The target is a DUF4926 domain-containing protein from Gemmatimonadota.

Target sequence: MRYATIVEMLDYAGGHDQVVRITTTDDYQVTGIPTSVDTDPEALEVYLRPVGAEDTEIAVLLTHIKDVQIT

Starting minibinder sequence: QRAQRIFRRIAERATEIVREAGGIHLRARIDIDPDAEGGPRLQLTLFVRAKDGSEPYRAPPAPLPESPDEAAIEEAARRIREAIREFYAELRRR

Co-folded model of the target and the binder:
């Protein structure tokens, strides 16, 4: 999946409170609701909140994402 | 499907641990270790901070497990508890 498509899908899901499944380049899967997508070159991260979490988030480097699926 | 269920369980365990500690926020950052033996590999760095905006404690990064199984869940839980413990240890040094 192209980088621009990944960013667009994460932005869309975050704006609609949709759960995504992210597949990393090492084939790990991370699931959660995107809360912020930071395209600043010094960050390049998406922040996800696991379903049901209040004070826990996961940060994934955008360049290590190979696939995004909205569930 | 099996891999996704295991990561969901890790997230559930983390949520429980953070809730039990209270007053903290946990961030789990997944990035690349470019110097890993056998080529670049994903690694996990944990950040713990007080919810009221203190400077975060950054735990040493560690590789992601090759197989997301029960051992990976228990190791993730251990690392999260350790990071919280070290965060409070840093606060006490003031």
């Amino acid at each position: 999946m192209r980088y621009a498509t990944i960013v667009e899908m994460l932005d869309y899901a975050g704006g609609h409170d949709q759960v995504v499944r992210i597949t990393t380049t090492d084939d790990y899967q991370v699931t959660g609701i995107p809360t912020s997508v930071d395209t600043d070159p010094e960050a390049l991260e998406v922040y996800l909140r696991p379903v049901g979490a209040e004070d826990t988030e996961i940060a994934v480097l955008l360049t290590h994402i190979k696939d995004v699926q909205i569930t | 499907q099996r891999a996704q269920r295991i990561f969901r369980r890790i997230a559930e365990r983390a949520t429980e641990i953070v809730r039990e500690a209270g007053g903290i926020h946990l961030r789990a950052r997944i990035d690349i270790d470019p110097d890993a033996e056998g080529g670049p590999r994903l690694q996990l760095t944990l950040f713990v901070r007080a919810k009221d905006g203190s400077e975060p404690y950054r735990a040493p990064p560690a590789p992601l497990p090759e197989s997301p199984d029960e051992a990976a869940i228990e190791e993730a839980a251990r690392r999260i508890r350790e990071a919280i413990r070290e965060f409070y240890a840093e606060l006490r040094r003031r």

All structures and binding effects described here are inferred by computation, not observed in experiments.

## Candidate 1: R29I

Q: Is R29I likely to strengthen binding over the starting design?

A: No, it is predicted to weaken it. R29, on the binder's first strand, forms a salt bridge with target E45 and rests against target A59. With isoleucine, the complex cannot be modelled reliably. Losing the charge pair is a plausible cause, and R29 stays.

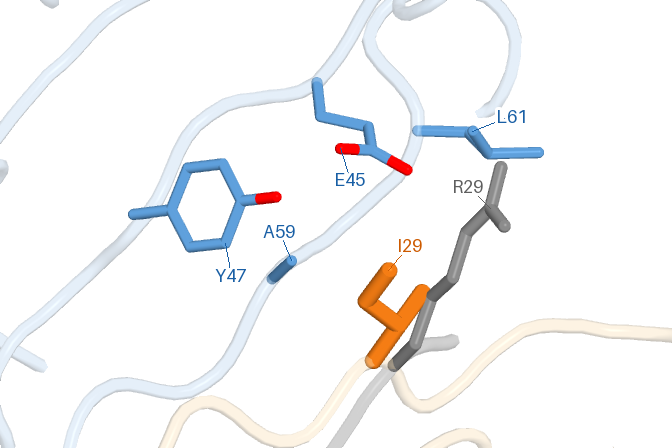
R29I near target E45, Y47, A59 and L61, with the old side chain gray, the new one orange and target residues blue. Only one of the repeated predictions is pictured each time, with dashes for its possible hydrogen bonds; the discussion ignores those that don't recur across predictions.

## Candidate 2: F7V

Q: Does the F7V variant outperform the starting design in binding the target?

A: Yes, by a large predicted margin. In the binder's first helix, F7 lies against target Y28 and Q29, whereas valine meets target Y28 and V30. Binder A3 gains contact with target Y28 and binder I30 with target I58, while binder Q4 leaves target R21. The smaller hydrophobic side chain may let the helix settle closer. F7V is carried forward.

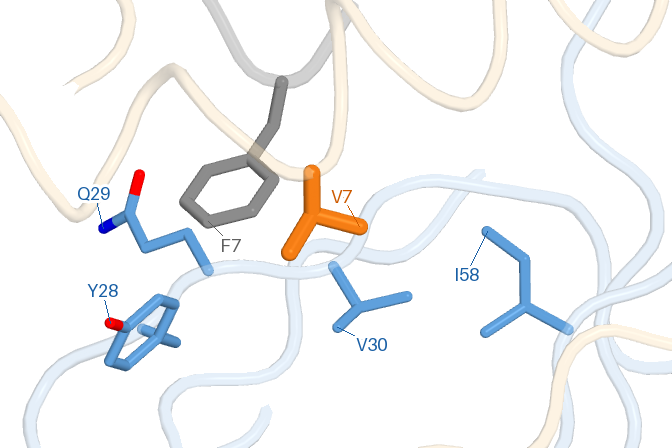
F7V with target Y28, Q29, V30 and I58.

## Candidate 3: I30M

Q: After I30M, does the binder hold the target more or less tightly than the best design so far?

A: Far less tightly, the prediction suggests. I30, on the binder's first strand, touches target I58 and shares a backbone hydrogen bond with target A59. The methionine variant has no dependable bound arrangement. A β-branched residue probably supports this strand pairing better than a long, flexible one.

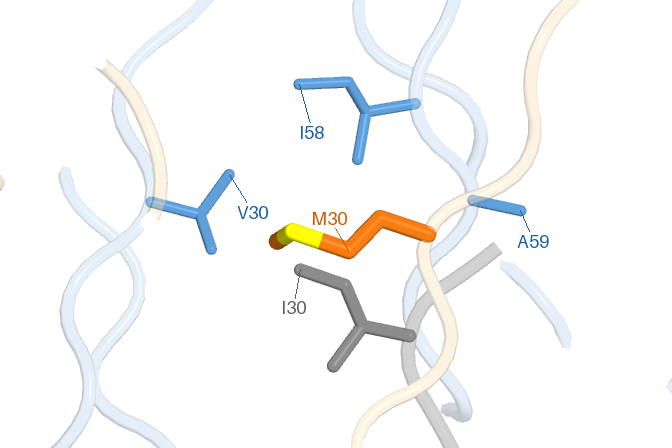
I30M beside target V30, I58 and A59.

## Candidate 4: I24R

Q: What happens to binding if we go with I24R?

A: Predicted binding gets much weaker. I24, on the binder's first strand, only grazes target D55. Arginine could in principle pair with that acid, yet no convincing complex emerges. So slight a contact does not explain the loss; isoleucine may instead support the binder's own fold.

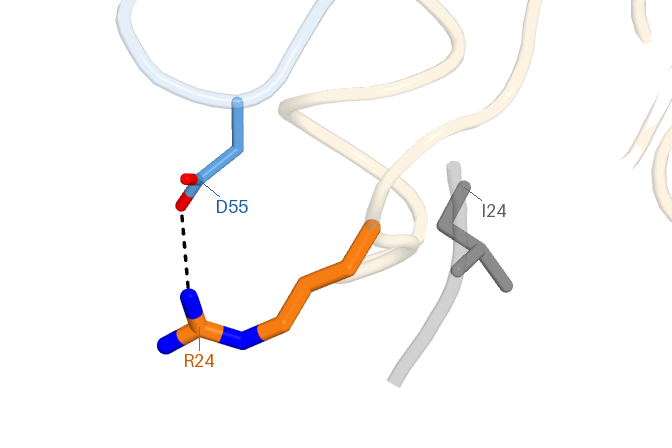
I24R and target D55.

## Candidate 5: L64Y

Q: Is L64Y likely to strengthen binding?

A: No, it is expected to weaken it greatly. L64 sits in a binder loop and leans on target Y28. With tyrosine there, the binder's placement becomes uncertain. Aromatic rings can stack, but this site may suit the size and nonpolar character of leucine better.

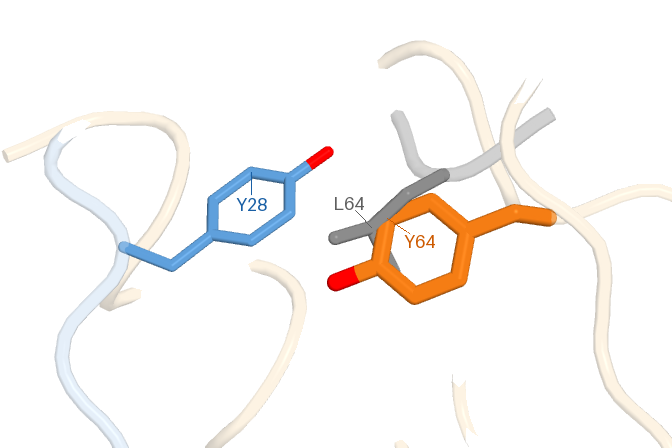
L64Y next to target Y28.

## Candidate 6: L64D

Q: Is it correct to say that the L64D variant outperforms the best design so far?

A: No, it is predicted to underperform badly. The mutation replaces the same loop leucine that meets target Y28, and again no reliable complex results. A short, charged side chain is probably a poor partner for the ring. Together with L64Y, this suggests a preference for a medium-sized aliphatic residue.

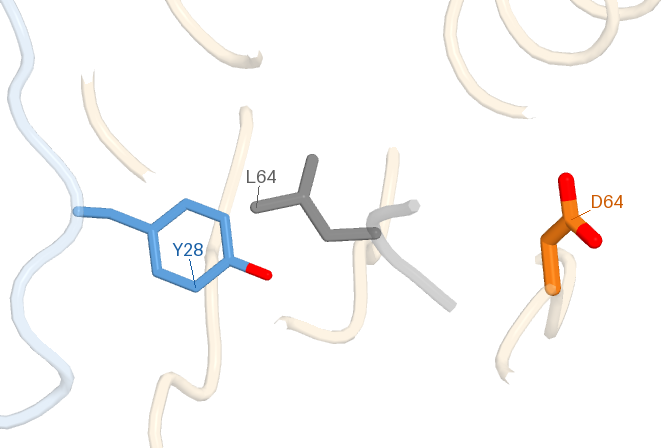
L64D near target Y28, with the variant overlaid on the earlier design's pose.

## Candidate 7: L26K

Q: After L26K, does the binder engage the target more or less avidly?

A: Much less avidly, as modelled. L26, on the binder's first strand, hydrogen-bonds through its backbone to the backbone of target D55 and E57. Lysine could offer the same bonds, yet the variant cannot be placed with confidence. Its charge may disturb hydrophobic packing that holds the strand in position.

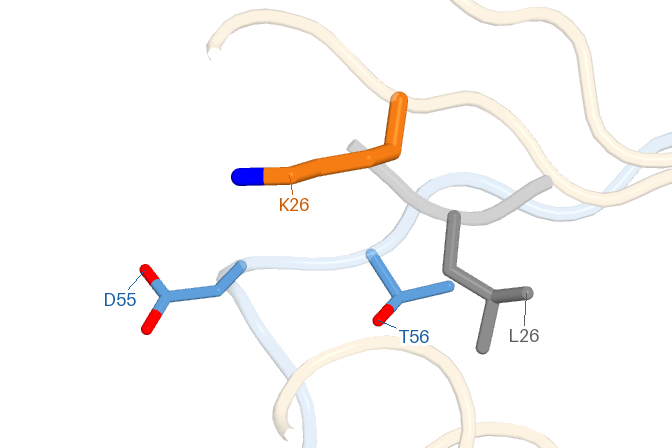
L26K alongside target D55 and T56.

## Candidate 8: D31I

Q: What does D31I do to binding?

A: Computed binding drops sharply. D31, on the binder's first strand, lies against target L61. Isoleucine might seem a natural partner for leucine, but it leaves the binding mode unresolved. The contact alone does not account for this result.

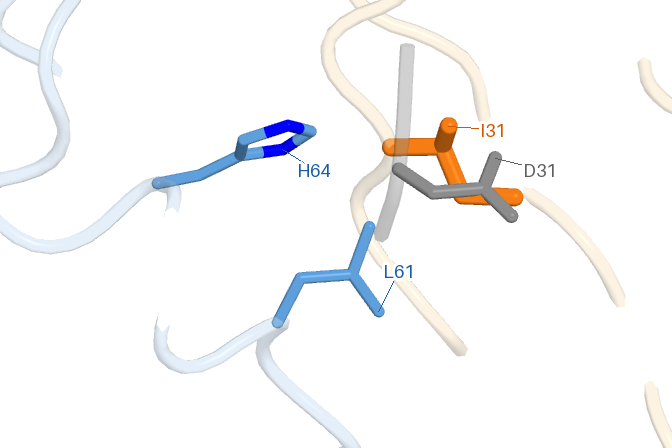
D31I with target L61 and H64.

## Candidate 9: H25N

Q: Is H25N likely to tighten binding?

A: No, it is predicted to loosen it considerably. H25, on the binder's first strand, rests against target D55 and E57, while asparagine merely brushes target D55. The histidine ring probably covers this acidic patch in a way the smaller amide cannot.

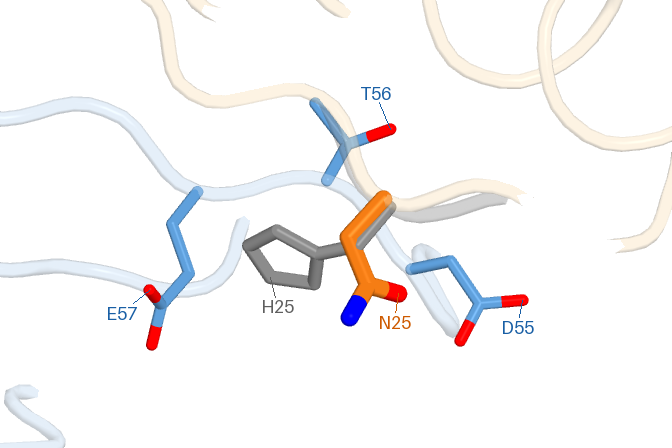
H25N beside target D55, T56 and E57.

## Candidate 10: A3F

Q: Does the A3F variant outperform the best design so far?

A: No, its predicted binding falls far short. A3, in the binder's opening loop, touches target Y28, as does phenylalanine. Elsewhere, binder A11 trades target P50 for target I58, and binder I30 leaves target I58 while gaining a backbone hydrogen bond to target Y28. Binder I32 reaches target D26, but binder V7 loses target V30. The bulky ring seems to push the interface into a less favorable arrangement.

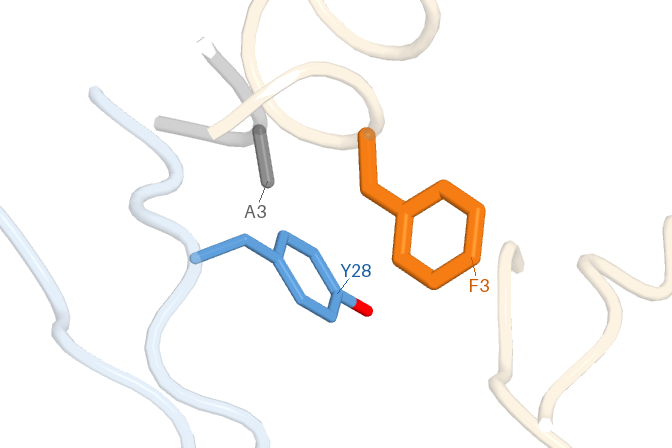
A3F and target Y28.

## Candidate 11: A14R

Q: After A14R, is the target bound more or less tightly?

A: Far less tightly, according to the prediction. A14, in the binder's first helix, makes only glancing contact with target T56. Arginine yields no trustworthy model of the complex. There may be too little room between helix and target for a long, charged side chain.

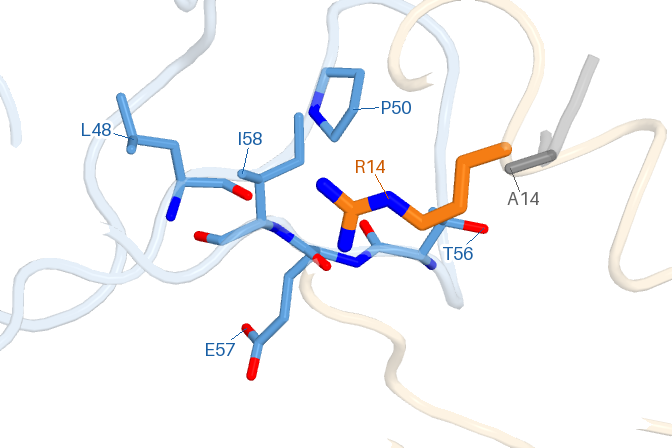
A14R superimposed on the earlier design's pose, with target L48, P50, T56, E57 and I58.

## Candidate 12: A28L

Q: What happens to binding if we go with A28L?

A: It is predicted to improve. A28, on the binder's first strand, pairs through backbone hydrogen bonds with target E57 and A59. Leucine keeps those bonds and adds contact with target I58, which binder I30 gives up. The larger nonpolar side chain probably covers that isoleucine more effectively. A28L joins F7V in the best design so far.

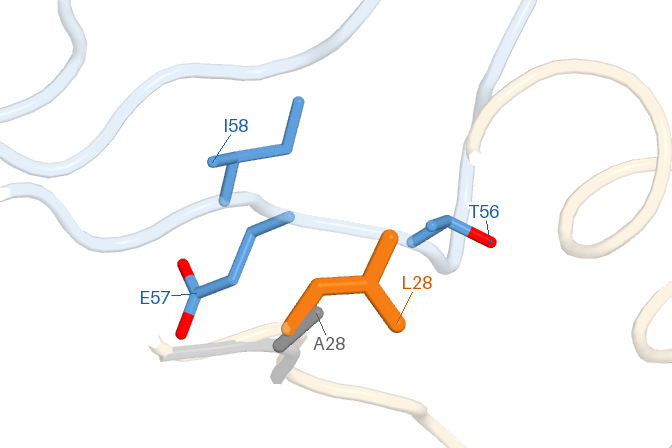
A28L with target T56, E57 and I58.

## Candidate 13: L42Y

Q: Is L42Y likely to strengthen binding?

A: No, the predicted effect is roughly neutral. L42, on the binder's second strand, contacts target D26 and Y28. Tyrosine keeps these, reaches target T24 and H64, and hydrogen-bonds to target T25. The cost of stripping water from polar groups may offset the added contacts. The mutation is not kept.

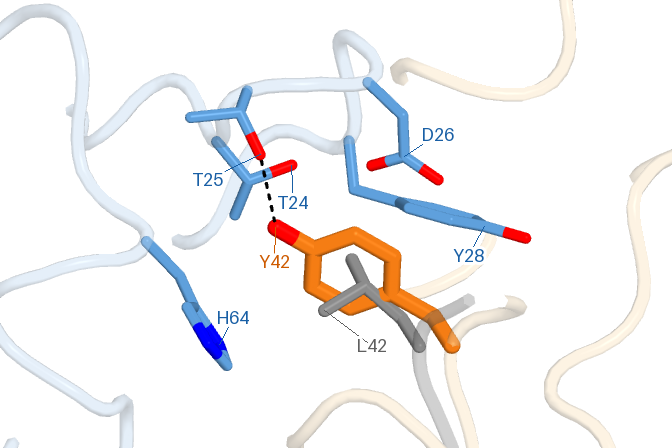
L42Y among target T24, T25, D26, Y28 and H64.

## Candidate 14: R19G

Q: Is it correct to say that the R19G variant outperforms the best design so far?

A: No, computed performance is about on par. R19, in the binder's first helix, donates a hydrogen bond to the backbone of target G52, while glycine makes no lasting contact. That bond apparently contributes little, perhaps because water can replace it. R19 remains.

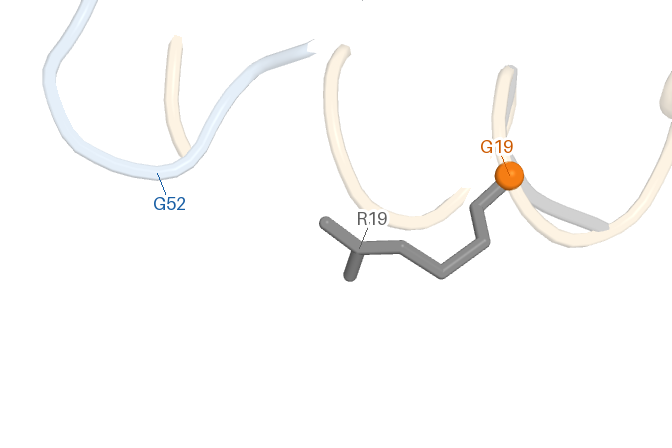
R19G near target G52.

## Candidate 15: A3I

Q: After A3I, does the binder hold the target more or less avidly?

A: Much less avidly, as modelled. Like alanine, isoleucine in the binder's opening loop touches target Y28. However, binder I6 loses its packing against target Y28, binder V7 against target V30, and binder R27 against target E57. Both larger residues tried here separate binder V7 from target V30, suggesting that extra bulk unseats the helix.

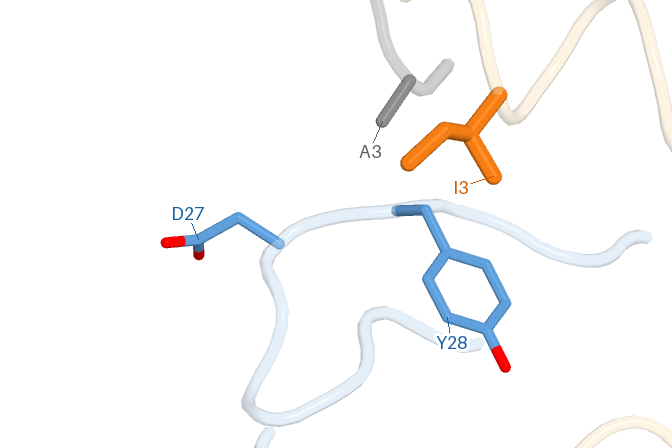
A3I beside target D27 and Y28.

## Candidate 16: L28E

Q: What happens to binding with L28E?

A: It is expected to become far weaker. L28, on the binder's first strand, covers target I58 and pairs with the backbone of target E57 and A59. With glutamate, no well-defined complex is found. It probably puts a charge against a hydrophobic surface, close to the like charge of target E57. Leucine stays.

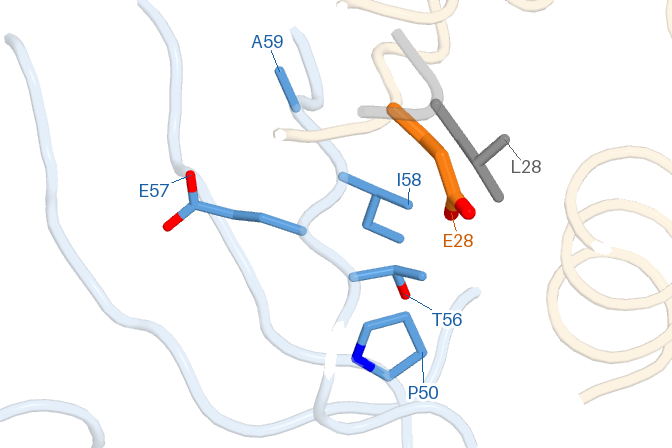
L28E with target P50, T56, E57, I58 and A59.

## Candidate 17: R8N

Q: Is R8N likely to strengthen binding?

A: Yes, that is the prediction. R8, in the binder's first helix, has no persistent target contact. Asparagine nestles against target T31 and hydrogen-bonds to its backbone and side chain. Binder A3 shifts from target Y28 to Q29, while binder Q4 shifts its packing the opposite way and gains a backbone hydrogen bond with target Q29. Binder R19 loses its bond to target G52. The short amide seems well sized for the polar groups of target T31, and R8N is kept.

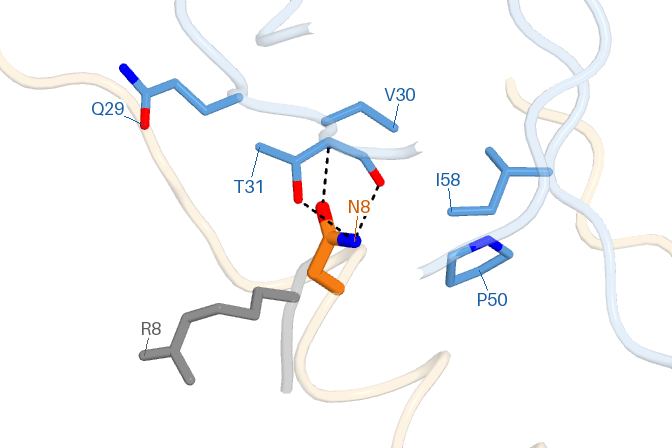
R8N near target Q29, V30, T31, P50 and I58.

## The resulting design

The best design overall carries F7V+R8N+A28L and is predicted to bind far better than the start, with a confidently modelled interface.

Final sequence: QRAQRIVNRIAERATEIVREAGGIHLRLRIDIDPDAEGGPRLQLTLFVRAKDGSEPYRAPPAPLPESPDEAAIEEAARRIREAIREFYAELRRR

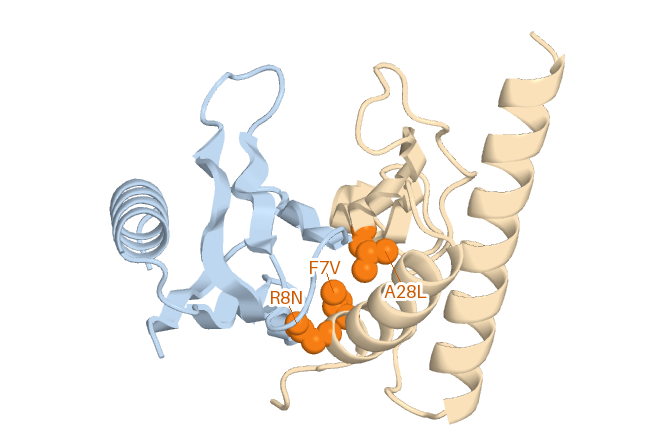
The whole final complex, with the target pale blue, the binder pale orange and side chains that differ from the start as orange spheres.

## What this target wants

The predictions favor a binder strand whose positions 26, 28 and 30 pair with the backbone of target D55, E57 and A59. Leucine, leucine and isoleucine, respectively, fare best among the residues tried there, with binder L28 covering target I58. Alongside them, binder H25 meets target D55 and E57, and binder R27, R29 and K51 form salt bridges with target E57, E45 and D55, respectively.

On the binder's helix, they favor a compact hydrophobic residue at 7, facing target V30 and I58, and a short amide at 8 for target T31. Binder positions 3 and 14 do best as alanine, and 64 as leucine against target Y28.

They disfavor bulk at binder position 3, the charged residues tried at 14, 24, 26, 28 and 64, and the replacements tried for binder H25, R29, I30 and D31. Extra contacts alone, as with L42Y, need not improve predicted binding.